**Nanobody Substitutions at One Surface of a Luteimonas DUF2188 Domain**

The target is a DUF2188 domain-containing protein from Luteimonas, possibly shown here as one domain of a longer chain; DUF stands for "domain of unknown function." The binder is a nanobody, a single antibody domain of 119 residues. Every structure and every outcome described here was predicted by computation; none was measured in an experiment.

Target sequence: MESVHVTLRYNFQAGGWELVDDATSRVHALFHTRTAALASDIVDLLFAPRGGVLCIRGSDGCFESERRYPPALQAVAA

Starting nanobody sequence: QVQLVESGGGLVQPGGSLRLSCAASGSTSSINQMGWYRQAPGEQRESVASMFPDIGTAYADSVKGRFTISRDNAKNTVALQMNSLKPEDTAVYYCHAASYRRGRWTHYWGQGTQVTVSS

The predicted pose of the binder on its target:
């Protein structure tokens, strides 16, 4: 099962921050601010079954950082 | 083109509950995302809870386990059940929608409803 790759970037037309699937270019979500996106558990939901990488860009469109998410099966241990 | 109407705000004691409702009207078929933001005096507007197509529901860490977002698709209505309310939940709560049409995203905001958690 392939991991998920998503980019958090600013969309000037929308006036907001979008979570875009790197493979399909589908916009999964639009947030008012980058902080709102990063404080939401949506990123955990996006990666939960398969794990993956979140690429975080600045408002200038340049890479700033990334976050790695493990597959959900490892996270289920009680 | 989309109108959002909130209801359900008010004054409640700590530990209490409130249920907010937001009805969407107009060109609602293009709405891809609905949810709630809130803003306290002197603070930035923050996401509280949202429903996303193909993903499900997402919450801010500060409200997870206490708030529940739900949707009635037949009425284009989104509700936010807020339990175990704390003084720090005091804010104006805004219904938010985002629509995607012809390659363009548009934000829509309600006028807001005040929630006050105080003794």
């Amino acid at each position: 099962m392939e991991s998920v790759h998503v980019t958090l970037r600013y969309n000037f037309q929308a006036g907001g921050w979008e979570l875009v699937d790197d493979a399909t270019s589908r916009v999964h979500a639009l947030f008012h601010t980058r902080t709102a996106a990063l404080a939401s558990d949506i990123v955990d939901l996006l990666f939960a079954p398969r794990g993956g990488v979140l690429c975080i860009r600045g408002s200038d469109g340049c890479f700033e950082s990334e976050r790695r998410y493990p597959p959900a099966l490892q996270a289920v241990a009680a | 083109q989309v109108q959002l109407v909130e209801s359900g705000g008010g004054l409640v004691q700590p530990g209490g509950s409130l249920r907010l409702s937001c009805a969407a009207s107009g060109s609602t078929s293009s709405i891809n995302q609905m949810g709630w933001y809130r803003q306290a005096p002197g603070e930035q507007r923050e996401s509280v809870a949202s429903m996303f197509p193909d993903i499900g529901t997402a919450y801010a860490d500060s409200v997870k386990g206490r708030f529940t977002i739900s949707r009635d698709n037949a009425k284009n209505t989104v509700a936010l059940q807020m339990n175990s309310l704390k003084p720090e939940d005091t804010a104006v709560y805004y219904c938010h929608a985002a629509s995607y049409r012809r390659g363009r995203w548009t934000h829509y905001w309600g006028q807001g409803t005040q929630v006050t958690v105080s003794s």

Residues are numbered sequentially along each chain, not by an antibody scheme. The site on the target combines strands, helices and loops. At its center is a nonpolar patch that includes the target's Ala29, Leu30, Phe31, Ile42, Leu45 and Leu46, with His28 beside it. Charge lies around the patch: Arg26 is positive, while Asp41 and Asp44 are negative. Exposed backbone at Ala14, Leu30 and His32 offers hydrogen bonds. In the starting nanobody, CDR2 supplied much of the contact, with Phe52 and Ile55 on the nonpolar patch and Asp54 in a salt bridge with Arg26. Trp105 in CDR3 lay against Ala14, Val27 and Leu30. Each round below compares a variant with the parent, meaning the best design so far.

The first round placed aspartate in place of Ala58, in CDR2, and serine in place of Arg104, in CDR3. Ala58 had rested against the target's Asp41 and Ile42, and Arg104 against its Gln13. Predicted affinity decreased, and the parent stayed as it was. The model gave no dependable placement for either new side chain. One likely contributor is charge, since Asp58 would put a second negative group near Asp41, but the two substitutions were not separated.

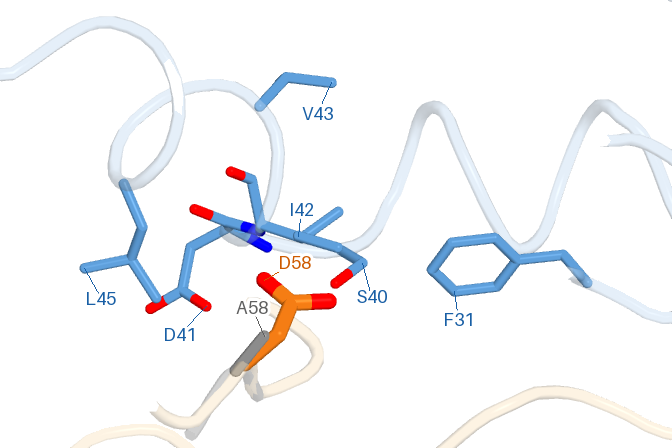
Aspartate in place of Ala58, laid onto the earlier design's pose, with the old side chain gray, the new one orange and target residues Phe31, Ser40, Asp41, Ile42, Val43 and Leu45 blue. These views use one predicted model apiece and draw its polar contacts as dashes; some don't hold up in repeat predictions, and the text doesn't count them.

The second round tested threonine in place of Ile55, in CDR2. The isoleucine had touched the target's His28, Ile42, Leu45 and Leu46. The substitution brought a decrease in predicted affinity and was dropped. Its new contacts could not be read reliably. Threonine's hydroxyl group probably suits this largely nonpolar pocket less well than an all-hydrocarbon side chain.

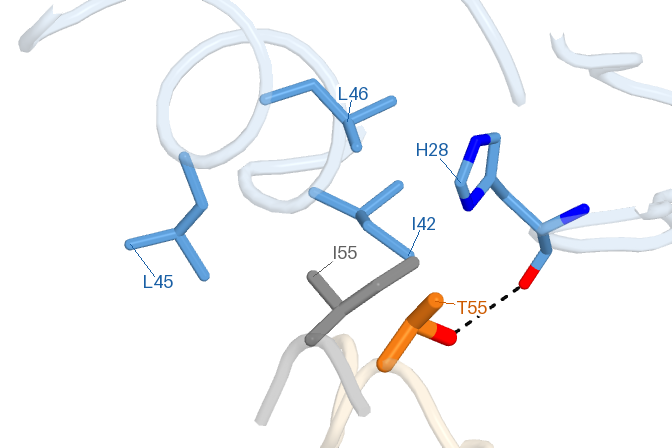
Threonine in place of Ile55, with target residues His28, Ile42, Leu45 and Leu46.

Next came serine in place of Ala58 together with glutamine in place of His107, in CDR3. Ala58 touched Asp41 and Ile42; the side chain of His107 hydrogen-bonded to the backbone of Ala14 and lay against Leu30. Predicted affinity increased greatly, and both substitutions passed into the new parent. Ser58 hydrogen-bonded to the target's Ser40 while still touching Ile42. Gln107 kept the contacts of the histidine and added a hydrogen bond to the backbone of Gly15. Added hydrogen bonding may explain the gain, though the pair gives no way to divide the credit.

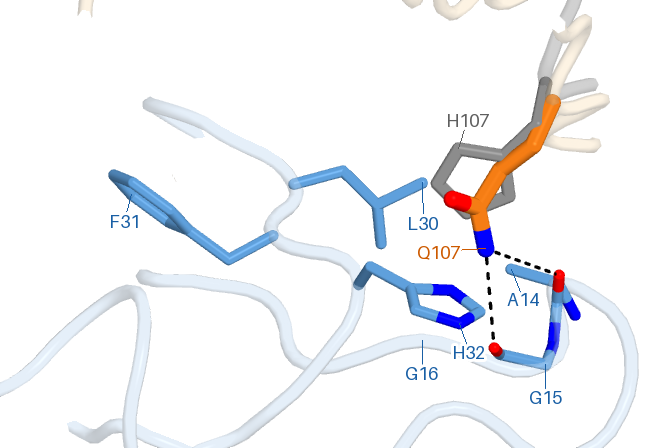
Glutamine in place of His107, with target residues Ala14, Gly15, Gly16, Leu30, Phe31 and His32.

The fourth round put serine in place of Gly56, in CDR2, where the glycine made only slight contact with the target's Leu45. Predicted affinity decreased, so glycine was kept. Ser56 touched Leu45 as lightly as before, but the neighboring Ile55 lost its contacts with His28 and Leu45. Even a small added side chain may crowd this part of the loop.

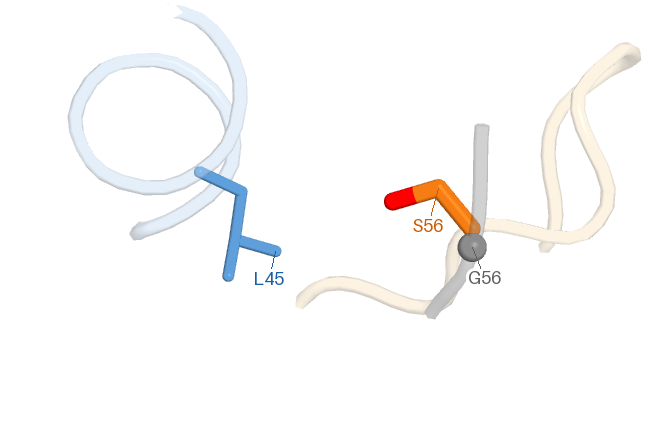
Serine in place of Gly56, with target residue Leu45.

The fifth round combined aspartate in place of Gln33, in CDR1, with serine in place of Gln107. The side chain of Gln33 hydrogen-bonded to the backbone of Leu30 and also touched that residue; Gln107 bonded to the backbone of Ala14 and Gly15 and touched Leu30. There was a large decrease in predicted affinity, and the parent was unchanged. Neither new residue had a dependable placement. Serine is shorter than glutamine and may not reach as far, but the effect of Asp33 cannot be told apart from it.

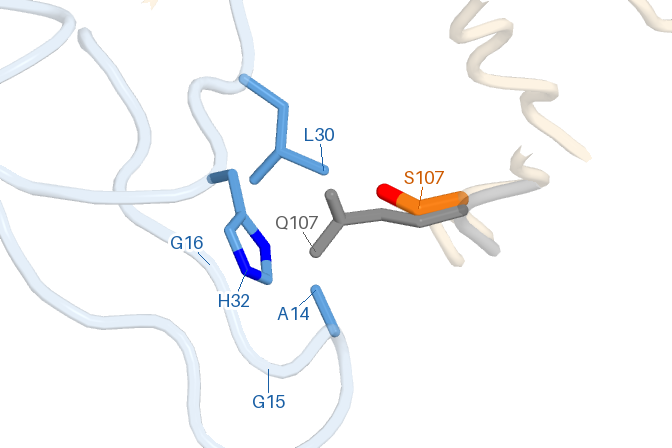
Serine in place of Gln107, laid onto the earlier design's pose, with target residues Ala14, Gly15, Gly16, Leu30 and His32.

In the sixth round, leucine took the place of Gln33 and asparagine the place of Tyr59, in CDR2. Gln33 held the backbone of Leu30 as before, while Tyr59 used its own backbone to hydrogen-bond to Asp41. Again predicted affinity decreased greatly, and neither substitution was kept. The new contacts could not be read. Leucine cannot form the side-chain hydrogen bond that glutamine made, which may be part of the loss; the share due to Asn59 is unknown.

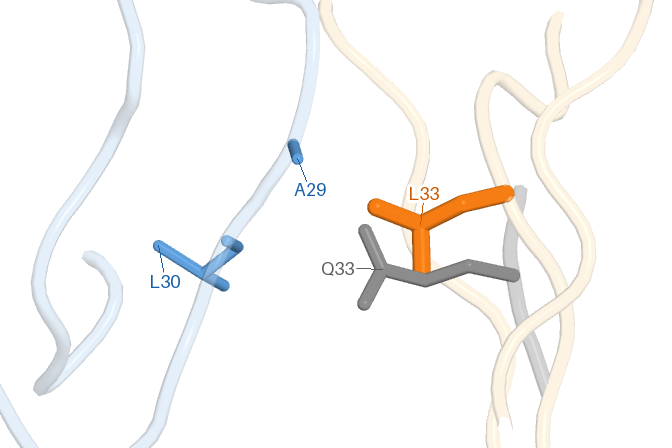
Leucine in place of Gln33, with target residues Ala29 and Leu30.

The seventh round made one substitution, aspartate in place of Pro53, in CDR2. The proline had no lasting contact with the target. Predicted affinity increased, and Asp53 joined the parent. The new residue made no lasting contact either, but the adjacent Asp54 gained a hydrogen bond to the target's His28. Any benefit therefore seems indirect, and the contacts do not show how it arises.

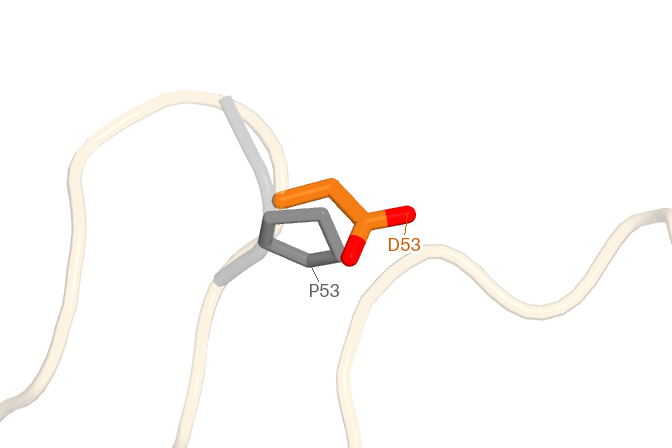
Aspartate in place of Pro53, with no target residue close enough to be drawn.

The eighth round paired serine in place of Phe52, in CDR2, with glutamate in place of Gly56. Phe52 covered the target's Ala29, Phe31 and Ile42; Gly56 only grazed Leu45. The result was a large decrease in predicted affinity, and the parent stood. Ser52 made only slight contact with His28, and Glu56 had no steady partner. Contacts made by Gln33, Ile55 and Ser58 were also lost. Exchanging a large aromatic ring for a small polar group probably left the nonpolar patch poorly covered, although Glu56 may have contributed.

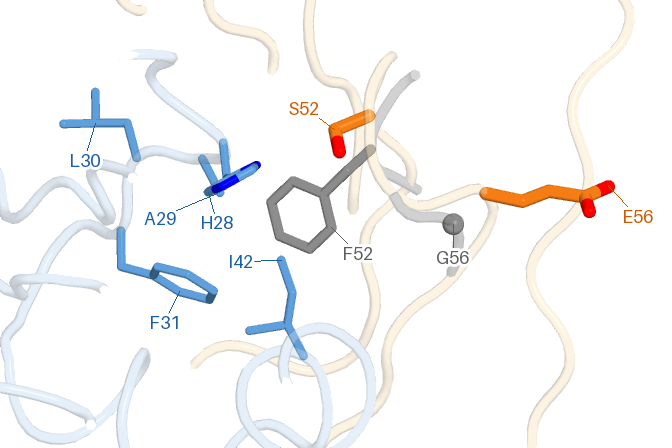
Serine in place of Phe52 and glutamate in place of Gly56, with target residues His28, Ala29, Leu30, Phe31 and Ile42.

The ninth round returned to position 55, with tryptophan in place of Ile55. In the parent, the isoleucine touched His28, Ile42 and Leu45. Predicted affinity decreased, and isoleucine remained. Trp55 kept all three contacts and added Leu46, yet Gln33 lost its contact with Leu30, and Asp54 and Ser58 lost hydrogen bonds to His28 and Asp41. The ring system may simply be too bulky to fit without disturbing its neighbors.

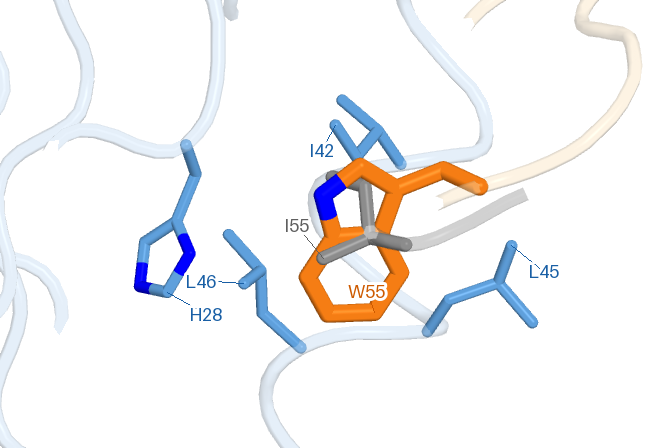
Tryptophan in place of Ile55, with target residues His28, Ile42, Leu45 and Leu46.

The tenth round joined threonine in place of Asn32, in CDR1, to valine in place of Ile55. Asn32 had no lasting target contact, and Ile55 touched the same three residues as before. Predicted affinity increased, and both substitutions entered the parent. Thr32 still made no lasting contact; Val55 touched His28, Leu45 and Leu46. Valine keeps the side chain nonpolar without adding bulk, which may suit the pocket, but the effect of Thr32 was not isolated.

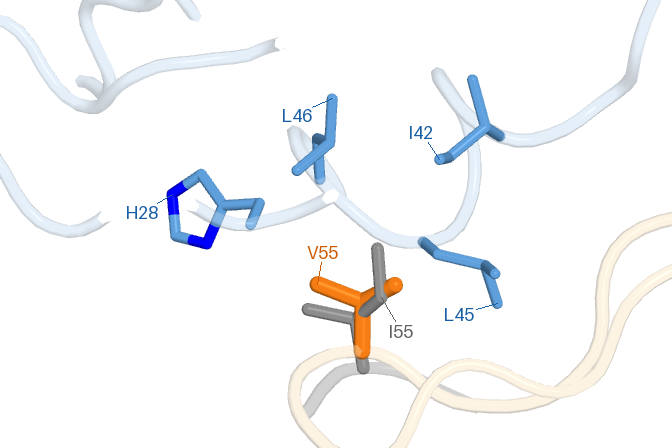
Valine in place of Ile55, with target residues His28, Ile42, Leu45 and Leu46.

The eleventh round tried proline in place of Gly56 and lysine in place of Arg104. The glycine grazed Leu45, and the arginine lay against Gln13. Predicted affinity decreased greatly, leaving the parent as it was. Lys104 still touched Gln13, and Pro56 made fuller contact with Leu45. Elsewhere, Phe52 lost Phe31, and Asp54 lost its contacts with His28. Added bulk at position 56 may have disturbed the loop, but the pair was not separated.

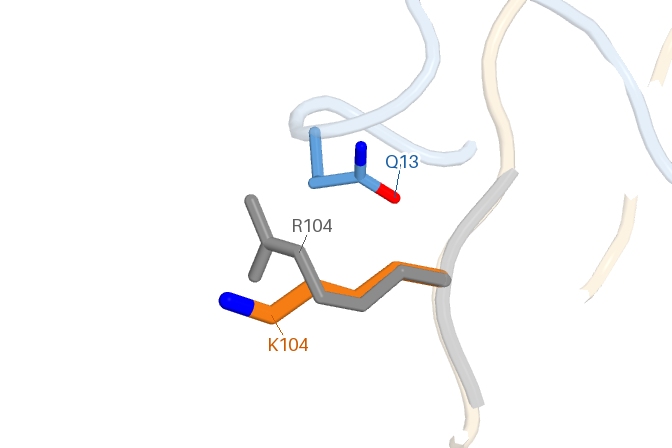
Lysine in place of Arg104, with target residue Gln13.

The twelfth round placed serine in place of Asp54, in CDR2, and asparagine in place of Gln107. Asp54 formed a salt bridge with Arg26 and a hydrogen bond to His28; Gln107 bonded to the backbone of Ala14 and Gly15 and touched Leu30. Predicted affinity decreased, and neither substitution was kept. Ser54 bonded only to the backbone of His28, and Asn107 only to the backbone of Ala14. The loss of a charge opposite Arg26 and the shorter side chain at 107 are both plausible causes.

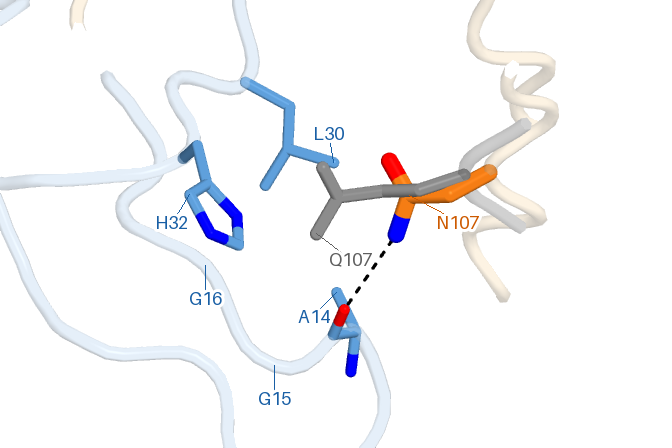
Asparagine in place of Gln107, with target residues Ala14, Gly15, Gly16, Leu30 and His32.

The thirteenth round tested aspartate in place of Ser58 by itself. The serine's side chain hydrogen-bonded to Asp41 and to the backbone of Ile42, which it also touched. This substitution caused a large decrease in predicted affinity, and serine stayed. Asp58 found hydrogen bonds to Ser40 and to the backbone of Asp41, but its negative charge sat close to that of Asp41. Repulsion between them is the likely reason.

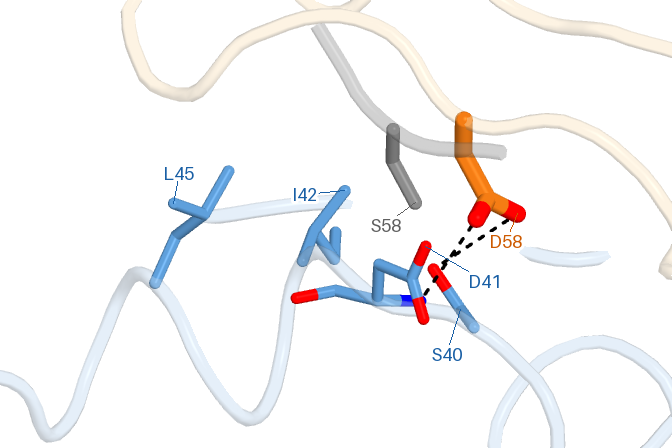
Aspartate in place of Ser58, with target residues Ser40, Asp41, Ile42 and Leu45.

The fourteenth round put aspartate in place of Thr57, in CDR2, where threonine made slight contact with Asp41 and Leu45. Predicted affinity was about the same, and the substitution was not carried forward. Asp57 made the same slight contacts, which may be why so little changed.

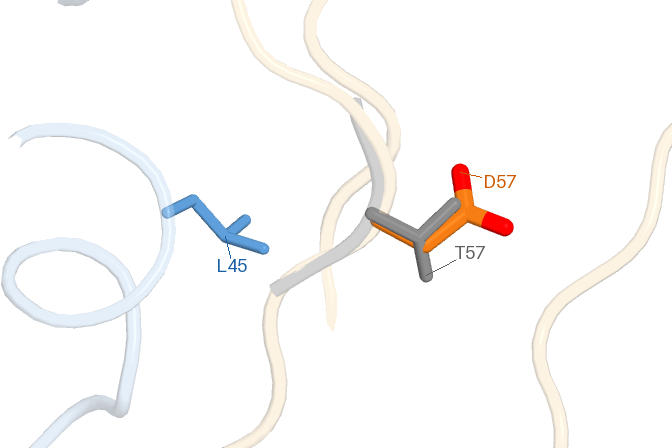
Aspartate in place of Thr57, with target residue Leu45.

The fifteenth round combined threonine in place of Gly56 with glutamate in place of Tyr59. The glycine grazed Leu45, and the backbone of Tyr59 hydrogen-bonded to Asp41. Predicted affinity decreased greatly, and the parent did not change. Thr56 gained contact with Ile42 and Leu45, but Glu59 lost the bonds to Asp41 and only skimmed Ala39. Asp54 also lost its salt bridge with Arg26. A negative side chain near Asp41 may be unfavorable, though either substitution could be responsible.

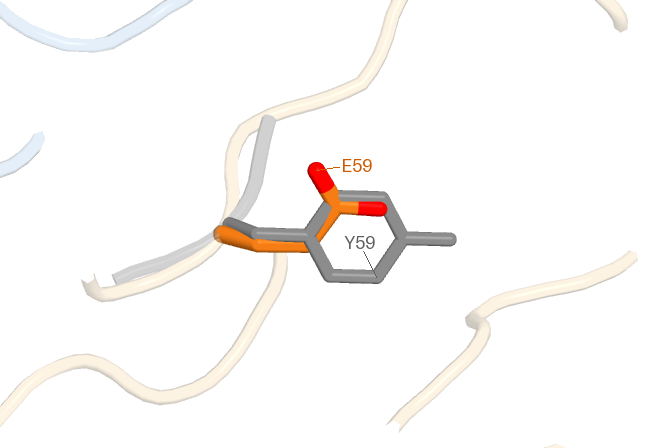
Glutamate in place of Tyr59, with the old binder laid onto the new pose and no target residue close enough to be drawn.

The sixteenth round set glutamine in place of Asp54 and histidine in place of Ser58. Asp54 paired with Arg26 and His28, and Ser58 with Asp41 and Ile42. A large decrease in predicted affinity followed, and both were dropped. Gln54 still hydrogen-bonded to Arg26 but, being neutral, could not form a salt bridge. His58 touched Ser40 and Asp41 without the serine's hydrogen bonds, and Val55 lost His28. The contributions cannot be separated.

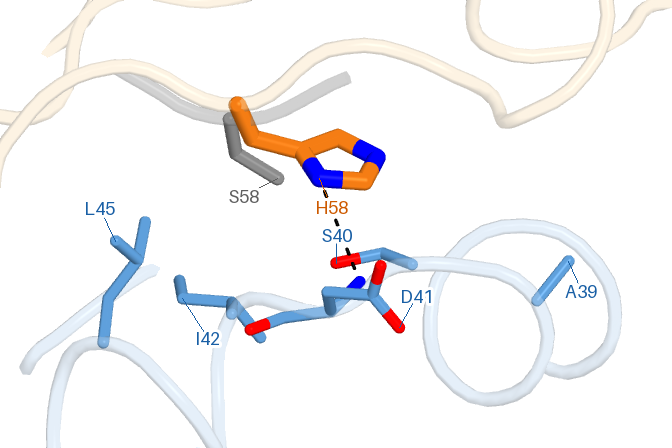
Histidine in place of Ser58, with target residues Ala39, Ser40, Asp41, Ile42 and Leu45.

The best design overall was therefore the parent from the tenth round, carrying Thr32, Asp53, Val55, Ser58 and Gln107. Its predicted affinity was far higher than that of the starting nanobody.

Final nanobody sequence: QVQLVESGGGLVQPGGSLRLSCAASGSTSSITQMGWYRQAPGEQRESVASMFDDVGTSYADSVKGRFTISRDNAKNTVALQMNSLKPEDTAVYYCHAASYRRGRWTQYWGQGTQVTVSS

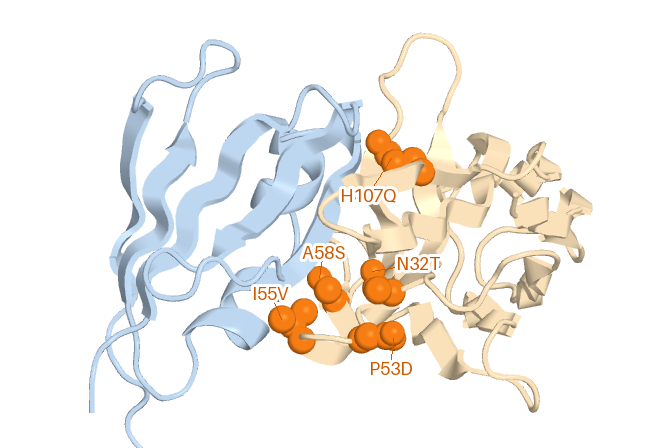
The whole final complex, with the target pale blue, the binder pale orange and the side chains that differ from the start shown as orange spheres.

Taken together, the predictions favor a binder that covers the target's nonpolar patch and meets the charges and backbone around it. Position 55 wants a nonpolar side chain of moderate size: threonine and tryptophan each lowered predicted affinity alone, while valine did well alongside Thr32. Position 52 appears to want a large aromatic, and position 56 glycine, though only serine was tested there alone. Position 58 favors small, neutral serine; aspartate beside Asp41 is the clearest thing to avoid. Aspartate at 54 suits Arg26 and His28, and glutamine at 33 and 107 suits the backbone of Leu30 and of Ala14 and Gly15, but their replacements were always tested in pairs. Tyr59 bonds to Asp41 through its backbone, and both replacements, also paired, did poorly. Trp105, which reaches Ala14, Val27, Ala29 and Leu30 in the final model, was never varied, so its importance is inferred from contacts alone. Position 57 seems tolerant, and Asp53 shows that a residue without steady target contact can still matter.